The target is the epsilon chain of ATP synthase from Periweissella cryptocerci, and the sequence used may represent one domain of it.

Target sequence: MIMNTITVSLTTPDGVNQTYSSVRMLTFGTSAGYETVMANHVPVIAVLGIEVMRLTFADYSIKQVFVNDGVLEFKDSAAIIVAQTSEDQDKIDLVRAQAAKERAESRLSNDEFDQKRAEVALKKAMTRIKTVTGL

Starting binder, a 74-residue minibinder: MEVEVIEYEEVSPTVRRYIIKFEGRPDVRVEAEFVRRPGDGDLLHRILLLSEPLSSPELLAAVKALQAAARARR

The two are predicted to dock like this:
Amino acid sequence: MIMNTITVSLTTPDGVNQTYSSVRMLTFGTSAGYETVMANHVPVIAVLGIEVMRLTFADYSIKQVFVNDGVLEFKDSAAIIVAQTSEDQDKIDLVRAQAAKERAESRLSNDEFDQKRAEVALKKAMTRIKTVTGL
Amino acid sequence: MEVEVIEYEEVSPTVRRYIIKFEGRPDVRVEAEFVRRPGDGDLLHRILLLSEPLSSPELLAAVKALQAAARARR
Repeated sequence: MIMNTITVSLTTPDGVNQTYSSVRMLTFGTSAGYETVMANHVPVIAVLGIEVMRLTFADYSIKQVFVNDGVLEFKDSAAIIVAQTSEDQDKIDLVRAQAAKERAESRLSNDEFDQKRAEVALKKAMTRIKTVTGL
Repeated sequence: MEVEVIEYEEVSPTVRRYIIKFEGRPDVRVEAEFVRRPGDGDLLHRILLLSEPLSSPELLAAVKALQAAARARR
């Protein structure tokens, strides 16, 4: 059988343990930009950070997943992602994510708050929104 | 899990080699590639295992330690 698909496995310490089959390609963000792995990609270990993962399945459907502090290992037509936390697009509360973005933006404009912490909170909120909206 | 990382070779300005010391197992050698970004310093991008494979918890701990070592470097 010559199907150009991979499996994608995602685990977190808090109990997420998901496996996705029949994935045509996995696109993910890194500090160097977006990268894609497919069945014939060479082995790689890549650091994701706070990013969106996009799975394109063999039937061309798309699923997006929020990943926080993630690491991806690809080899043998399998991608294994380990992350501190992760959220499927279907489990993200967009209203709550938008409120978190507005709160982080307000804190960045106010010198009384820890700017580094506010920047991380903003990045997480924006990335969650992107996971839901497909941007 | 806490791990100690020791830089032992600078291959290039953005590629460095480390020994990672885990409790209760042999040391692991890795080559880490960084991306330089204005205002962010060196951000860990990719890892090449030069010796033994890592479990998932070990990989997460290694990534955290390597990023911390990059921040402390300068």

The site consists mainly of target strands, which present Thr30, Glu35, Val44 to Val47, Gly70, Val71, Glu73, Ile80 and Val82 to Gln84, with Pro13, Ser31, Ala32 and Asp69 in adjoining loops. The binder's fourth strand pairs with the target backbone at Ile45 and Val47, and its helix lies against target Val47, Val71 and Val82.

Nothing was assayed: all structures and effects on binding are model predictions. Each mutant is made from, and compared with, the best design so far, called the working design. Substitutions always refer to the binder.

## Mutant 1: L44E, L60F

Binder Leu44, in the fourth strand, packs against target Val47, and Leu60, in the helix, against target Val82. With L44E and L60F, predicted binding weakens sharply. The model finds no reliable placement for the binder. A charge beside valine or a bulky ring under the helix could each be responsible, and neither is retained.

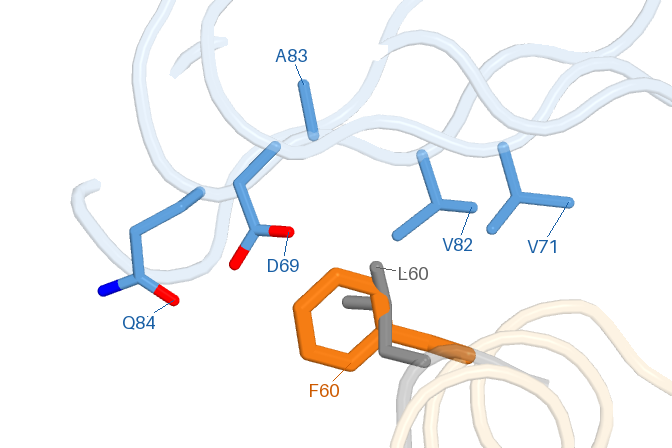
L60F near target Asp69, Val71, Val82, Ala83 and Gln84, with the old side chain in gray, the new one in orange and target residues in blue. Throughout, dashed lines are the polar contacts of just the one model drawn; the text follows the consensus of the predictions, so the two can differ.

## Mutant 2: L43Q

Binder Leu43, in the fourth strand, rests on target Ser31. Predicted binding after L43Q: essentially unchanged. Glutamine only grazes the serine, suggesting that the leucine contact contributes little. The working design keeps Leu43.

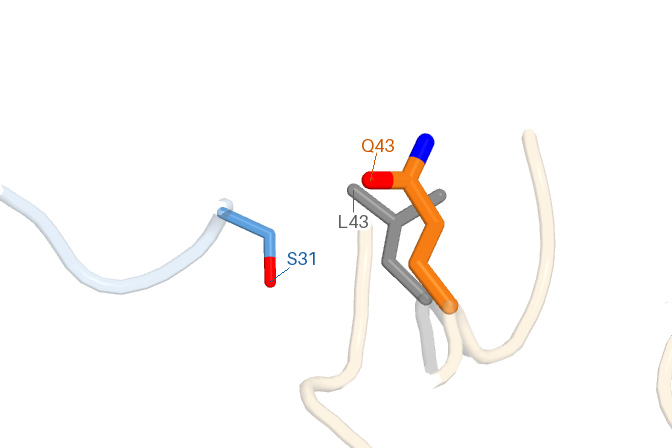
L43Q beside target Ser31.

## Mutant 3: L59V

Binder Leu59 extends from the helix onto target Val71. The L59V variant is expected to bind much worse, and no dependable complex emerges. Valine is shorter and less suited to helices, so it may fail to reach Val71 or may unsettle the helix. Leu59 stays.

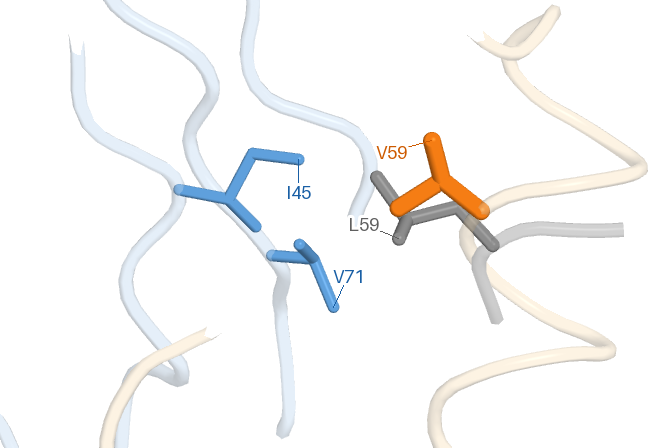
L59V with target Ile45 and Val71.

## Mutant 4: R46P, I47M

In the fourth strand, binder Arg46 forms a salt bridge with target Glu35 and touches target Val44, while Ile47 both packs against target Ile45 and hydrogen-bonds to it backbone to backbone. With R46P and I47M, modelled binding falls steeply. The binder's position becomes uncertain. Proline removes the charge and lacks the amide hydrogen used in sheet pairing, a plausible cause, although methionine may contribute. Both are discarded.

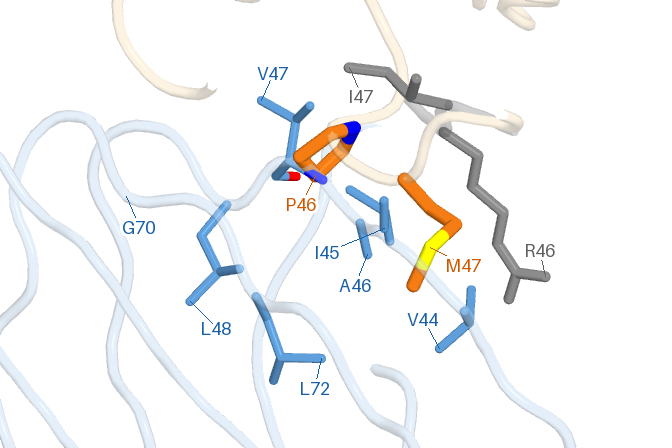
R46P and I47M, overlaid on the earlier design's pose, with target Val44 to Leu48, Gly70 and Leu72.

## Mutant 5: S56P

Binder Ser56, in the helix, only brushes target Val82. Predicted binding after S56P: improved. Proline now packs against Val82. Its nonpolar ring probably suits the valine better than a hydroxyl does, and proline is often well accommodated at the start of a helix. S56P enters the working design.

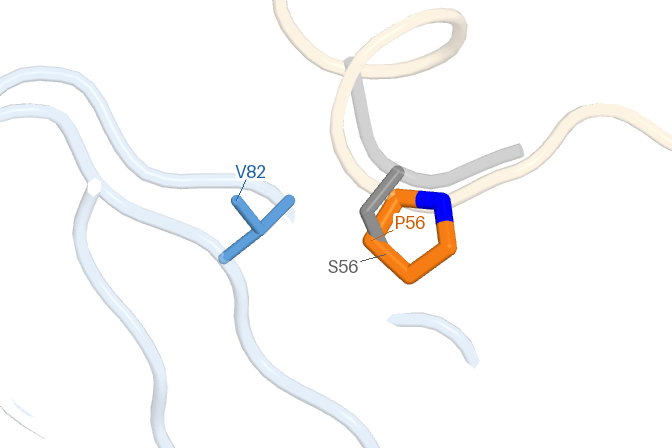
S56P beside target Val82.

## Mutant 6: L44F, I47M

Binder Leu44 and Ile47 lie along the paired strand, against target Val47 and Ile45 respectively. The variant with L44F and I47M is predicted to bind far worse. No convincing docked arrangement is found. The ring may fit poorly, or flexible methionine may support the strand less well than beta-branched isoleucine. The pair is dropped.

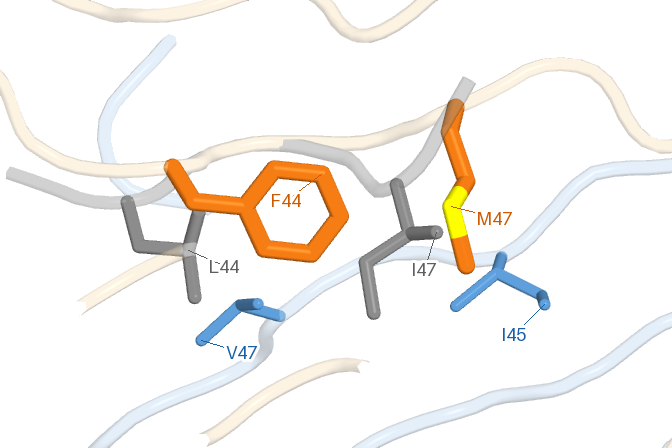
I47M and L44F with target Ile45 and Val47.

## Mutant 7: H45D

Binder His45, in the fourth strand, packs against target Thr30 and Ala32, hydrogen-bonds to target Glu35 and pairs with the backbone of target Val47. With H45D, computed binding weakens greatly.

Aspartate keeps the backbone pairing and hydrogen-bonds to target Thr30 and Ser31, and to the backbone of Ser31 and Ala32. Binder Leu50 gains target Ile45, while Arg46 leaves target Val44. Losing the histidine's packing and bringing an acid near Glu35 might be costly, but the contacts do not clearly explain the drop. The working design is unchanged.

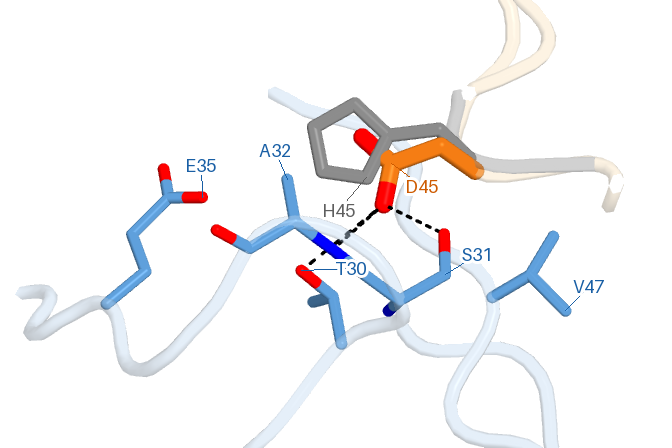
H45D among target Thr30, Ser31, Ala32, Glu35 and Val47.

## Mutant 8: L43N, V63F

Binder Leu43 touches target Ser31, and Val63, in the helix, sits against target Val47 and Val71. Predicted binding after L43N and V63F: greatly reduced. The model cannot place the binder with confidence. Since position 43 tolerated glutamine, crowding by phenylalanine is the likelier cause, though it is not tested alone. Neither is kept.

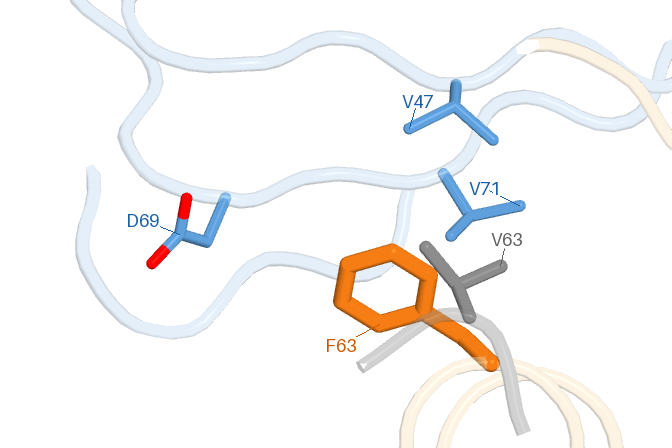
V63F with target Val47, Asp69 and Val71.

## Mutant 9: R46A

Binder Arg46 supplies the salt bridge to target Glu35 and packs against target Val44. The R46A variant is expected to bind much worse. Alanine makes only glancing contact with target Ile45, Ala46 and Val47. This single substitution suggests that the arginine's charge and reach matter, and Arg46 is retained.

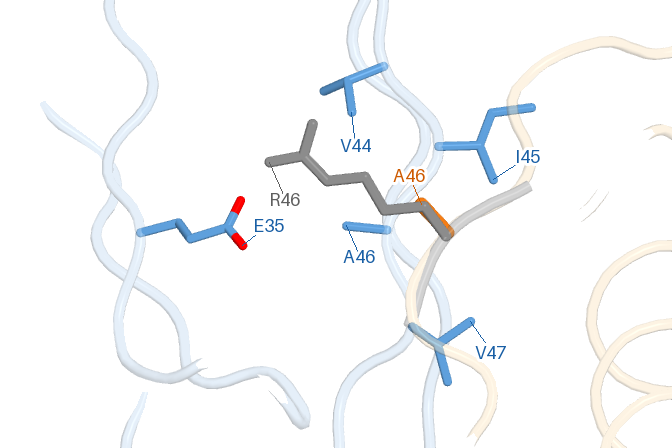
R46A with target Glu35 and Val44 to Val47.

## Mutant 10: E23P, H45D

Binder Glu23 lies in a loop with no persistent target contact, while His45 engages target Thr30, Ala32, Glu35 and Val47. With E23P and H45D, predicted binding improves.

Pro23 also stays clear of the target, and Asp45 makes the same hydrogen bonds as in mutant 7. Again binder Leu50 gains target Ile45 and Arg46 leaves target Val44. In addition, binder Val35 meets target Ser31 and Asp40 forms a salt bridge with target Lys116. Only E23P distinguishes this mutant from mutant 7, so proline may act indirectly, perhaps by stiffening its loop, but it is never tested without Asp45. Both are carried forward.

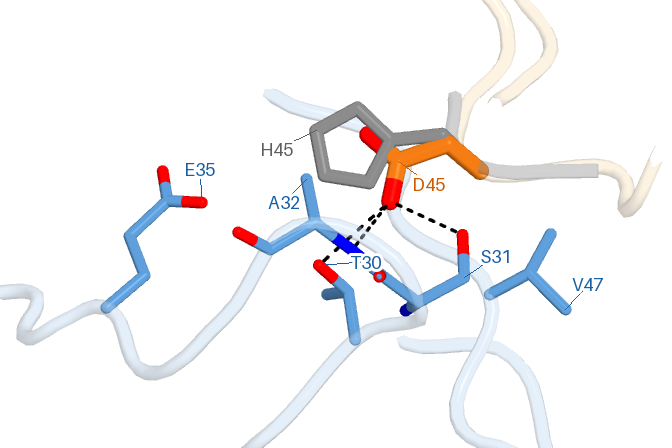
H45D with target Thr30, Ser31, Ala32, Glu35 and Val47.

## Mutant 11: L44Y, R46N, I47F

Binder Leu44 packs against target Val47, Arg46 pairs with target Glu35, and Ile47 contacts target Ile45 through both backbone and side chain. Modelled binding after L44Y, R46N and I47F: much reduced.

Tyr44 scarcely reaches Val47, Asn46 offers Glu35 a neutral hydrogen bond, and Phe47 keeps the isoleucine's contacts. The binder shifts: its Val35 leaves target Ser31 and Ala32, its Arg37 changes its hold on Ser31, and its Leu49 meets target Pro43. The lost salt bridge and added bulk could both contribute. None is adopted.

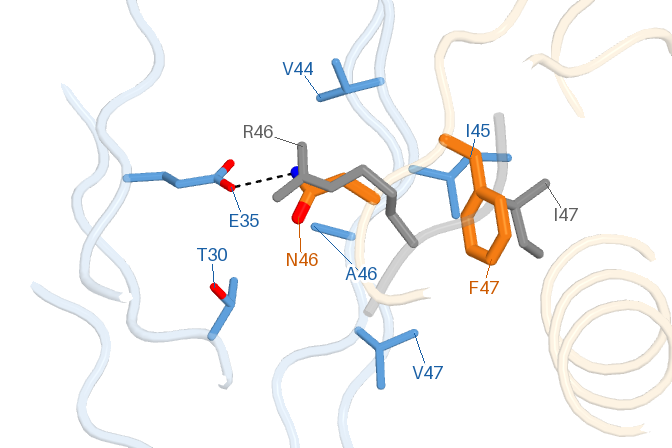
R46N and I47F with target Thr30, Glu35 and Val44 to Val47.

## Mutant 12: R36H

Binder Arg36, in the third strand, has no sustained target contact. The R36H variant is predicted to bind worse. Histidine has none either, but binder Asp40 loses its salt bridge to target Lys116 and Leu59 loses a contact with target Ile45, while Leu60 gains target Ala83. The effect appears indirect, and Arg36 stays.

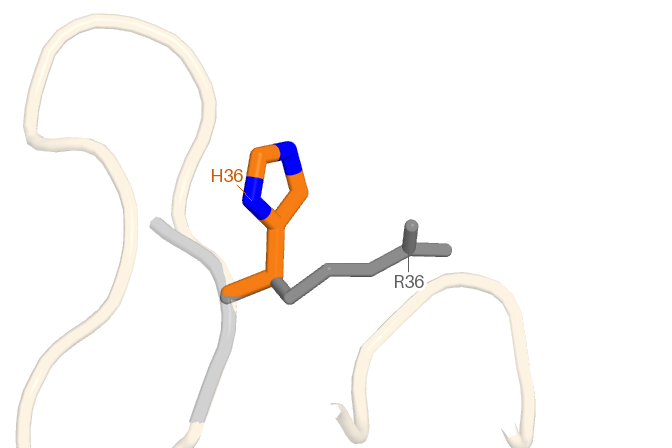
R36H, with no target residue close enough to be drawn.

## Mutant 13: V35T, D40M

Binder Val35, in the third strand, packs against target Ser31 and Ala32, and Asp40, in a loop, pairs with target Lys116. With V35T and D40M, predicted binding weakens substantially.

Thr35 touches and hydrogen-bonds to Ser31 but loses Ala32, and Met40 makes no lasting contact. Binder Arg46 regains target Val44, and Leu49 replaces Leu50 against target Ile45. Either the lost nonpolar packing or the lost salt bridge could account for the decline. Both substitutions are set aside.

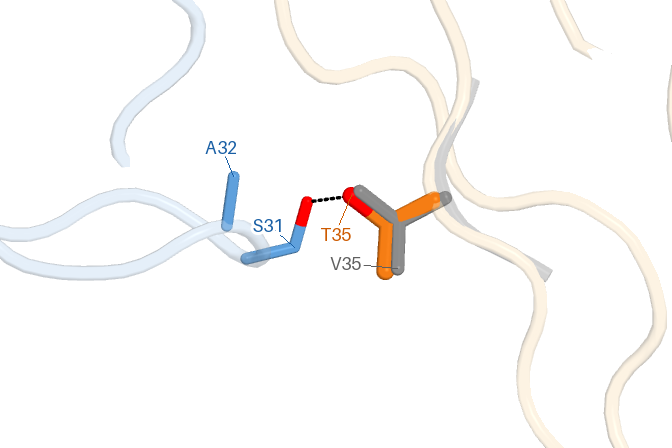
V35T beside target Ser31 and Ala32.

## Mutant 14: I20V, L49G

Neither binder Ile20, in the second strand, nor Leu49, in the fourth, consistently touches the target in the working design. Computed binding after I20V and L49G: improved. The smaller residues make no steady contact either, and binder Arg37 loses its hydrogen bond to the backbone of target Ser31. The contacts leave the gain unexplained. Both join the working design.

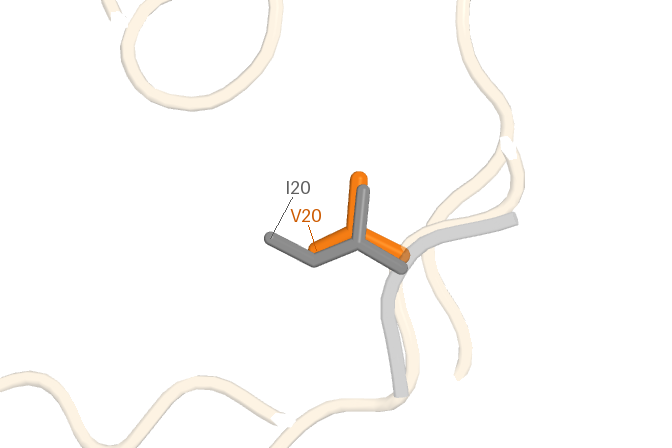
I20V, with no target residue near enough to be drawn.

## Mutant 15: R46I

Binder Arg46 still forms its salt bridge with target Glu35. The R46I variant is expected to bind worse. Isoleucine packs against target Ala46 instead. Binder Asp45 gives up its hydrogen bonds to target Ser31 and Ala32 and merely rests on Ser31, while Leu44 gains a backbone hydrogen bond to that serine. Nonpolar packing apparently cannot replace the charge pair, and Arg46 remains.

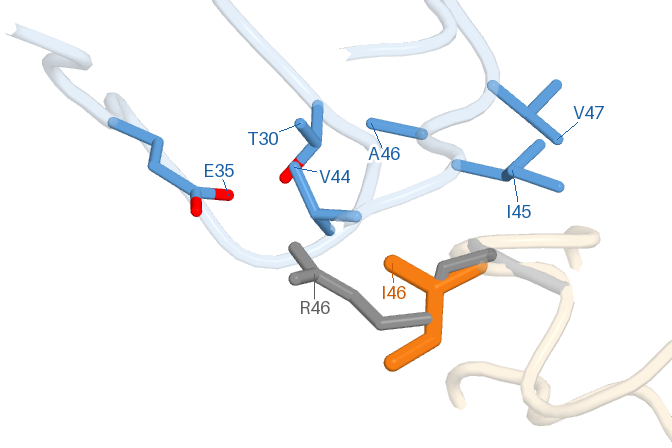
R46I with target Thr30, Glu35 and Val44 to Val47.

## Mutant 16: G39W, A62G, V63A

Binder Gly39, in a loop, and Ala62, in the helix, have no regular target contact, whereas Val63 packs against target Val47 and Val71. With G39W, A62G and V63A, predicted binding improves.

Trp39 and Gly62 form no stable contacts, and Ala63 only skims the two valines. Binder Leu59 exchanges target Ile45 for Glu73, Leu60 gains target Pro13, and Arg37 recovers its bond to the backbone of target Ser31. Smaller side chains may let the helix settle differently, but no single substitution can be credited. All three are kept.

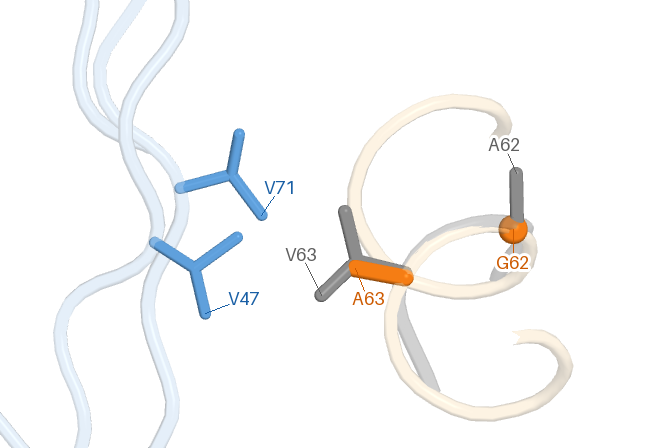
V63A and A62G with target Val47 and Val71.

## Mutant 17: L50F, L60M

Binder Leu50, in the fourth strand, packs against target Ile45, and Leu60 against target Pro13, Val82 and Ala83. Predicted binding after L50F and L60M: sharply reduced.

Phe50 retains Ile45, and Met60 keeps Val82 and Ala83 but trades Pro13 for target Gln84. Binder Leu59 loses target Val71, and Arg37 its bond to target Ser31. The altered shapes may disturb the seating of the helix, consistent with the sensitivity of position 59 in mutant 3. Neither is retained.

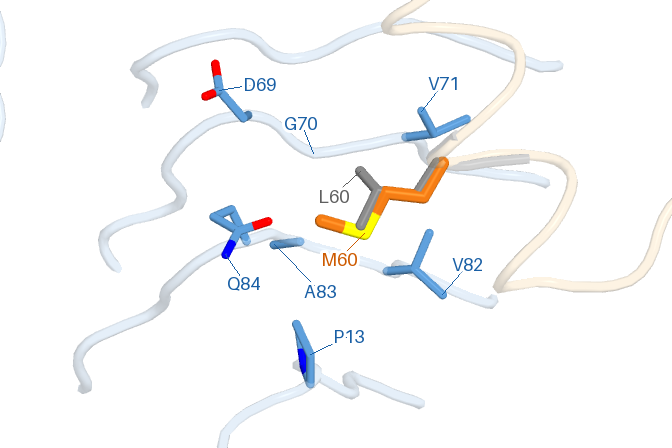
L60M with target Pro13, Asp69 to Val71 and Val82 to Gln84.

## The resulting design

The best design overall is mutant 16, which carries I20V, E23P, G39W, H45D, L49G, S56P, A62G and V63A. It is predicted to bind far better than the starting design, with a confidently modelled interface.

Final sequence: MEVEVIEYEEVSPTVRRYIVKFPGRPDVRVEAEFVRRPWDGDLLDRILGLSEPLSPPELLAGAKALQAAARARR

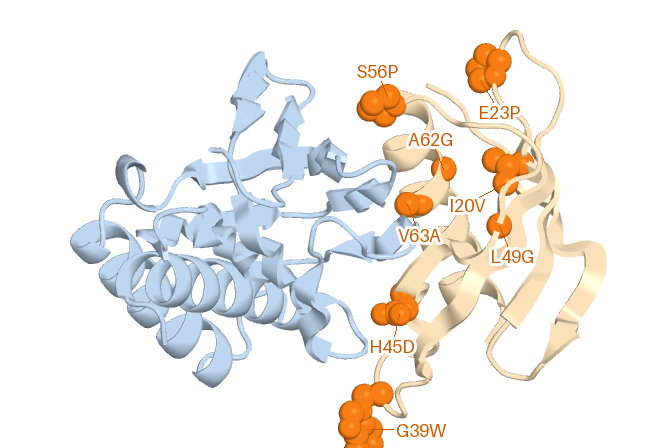
The whole final complex, with the target in pale blue, the binder in pale orange and side chains that differ from the start as orange spheres.

## What the target asks of a binder

The predictions favor a strand that pairs with the backbone of target Ile45 and Val47, with aliphatic binder residues Leu44, Ile47 and Leu50 covering those side chains. Binder position 46 is best served by arginine, reaching target Glu35, and every mutant replacing it fares worse. At the target's Thr30 to Ala32 segment, the favored design uses Val35 for packing and Arg37 and Asp45 for hydrogen bonds, although Asp45 is favorable only in designs that also carry Pro23. Position 43 tolerates glutamine.

On the binder helix, the predictions favor proline at 56 against target Val82, leucine at 59 against target Val71, and leucine at 60 against target Pro13, Val82 and Ala83. Position 63 can be as small as alanine.

They argue against shortening Leu59 or removing the charge at 46. Aromatic residues at 44, 47, 50, 60 or 63, methionine at 47 or 60, glutamate at 44 and the pairing of V35T with D40M also appear unfavorable, though these were tested only in combinations. Positions without target contact, such as 23 and 36, can still alter predicted binding and should not be assumed neutral.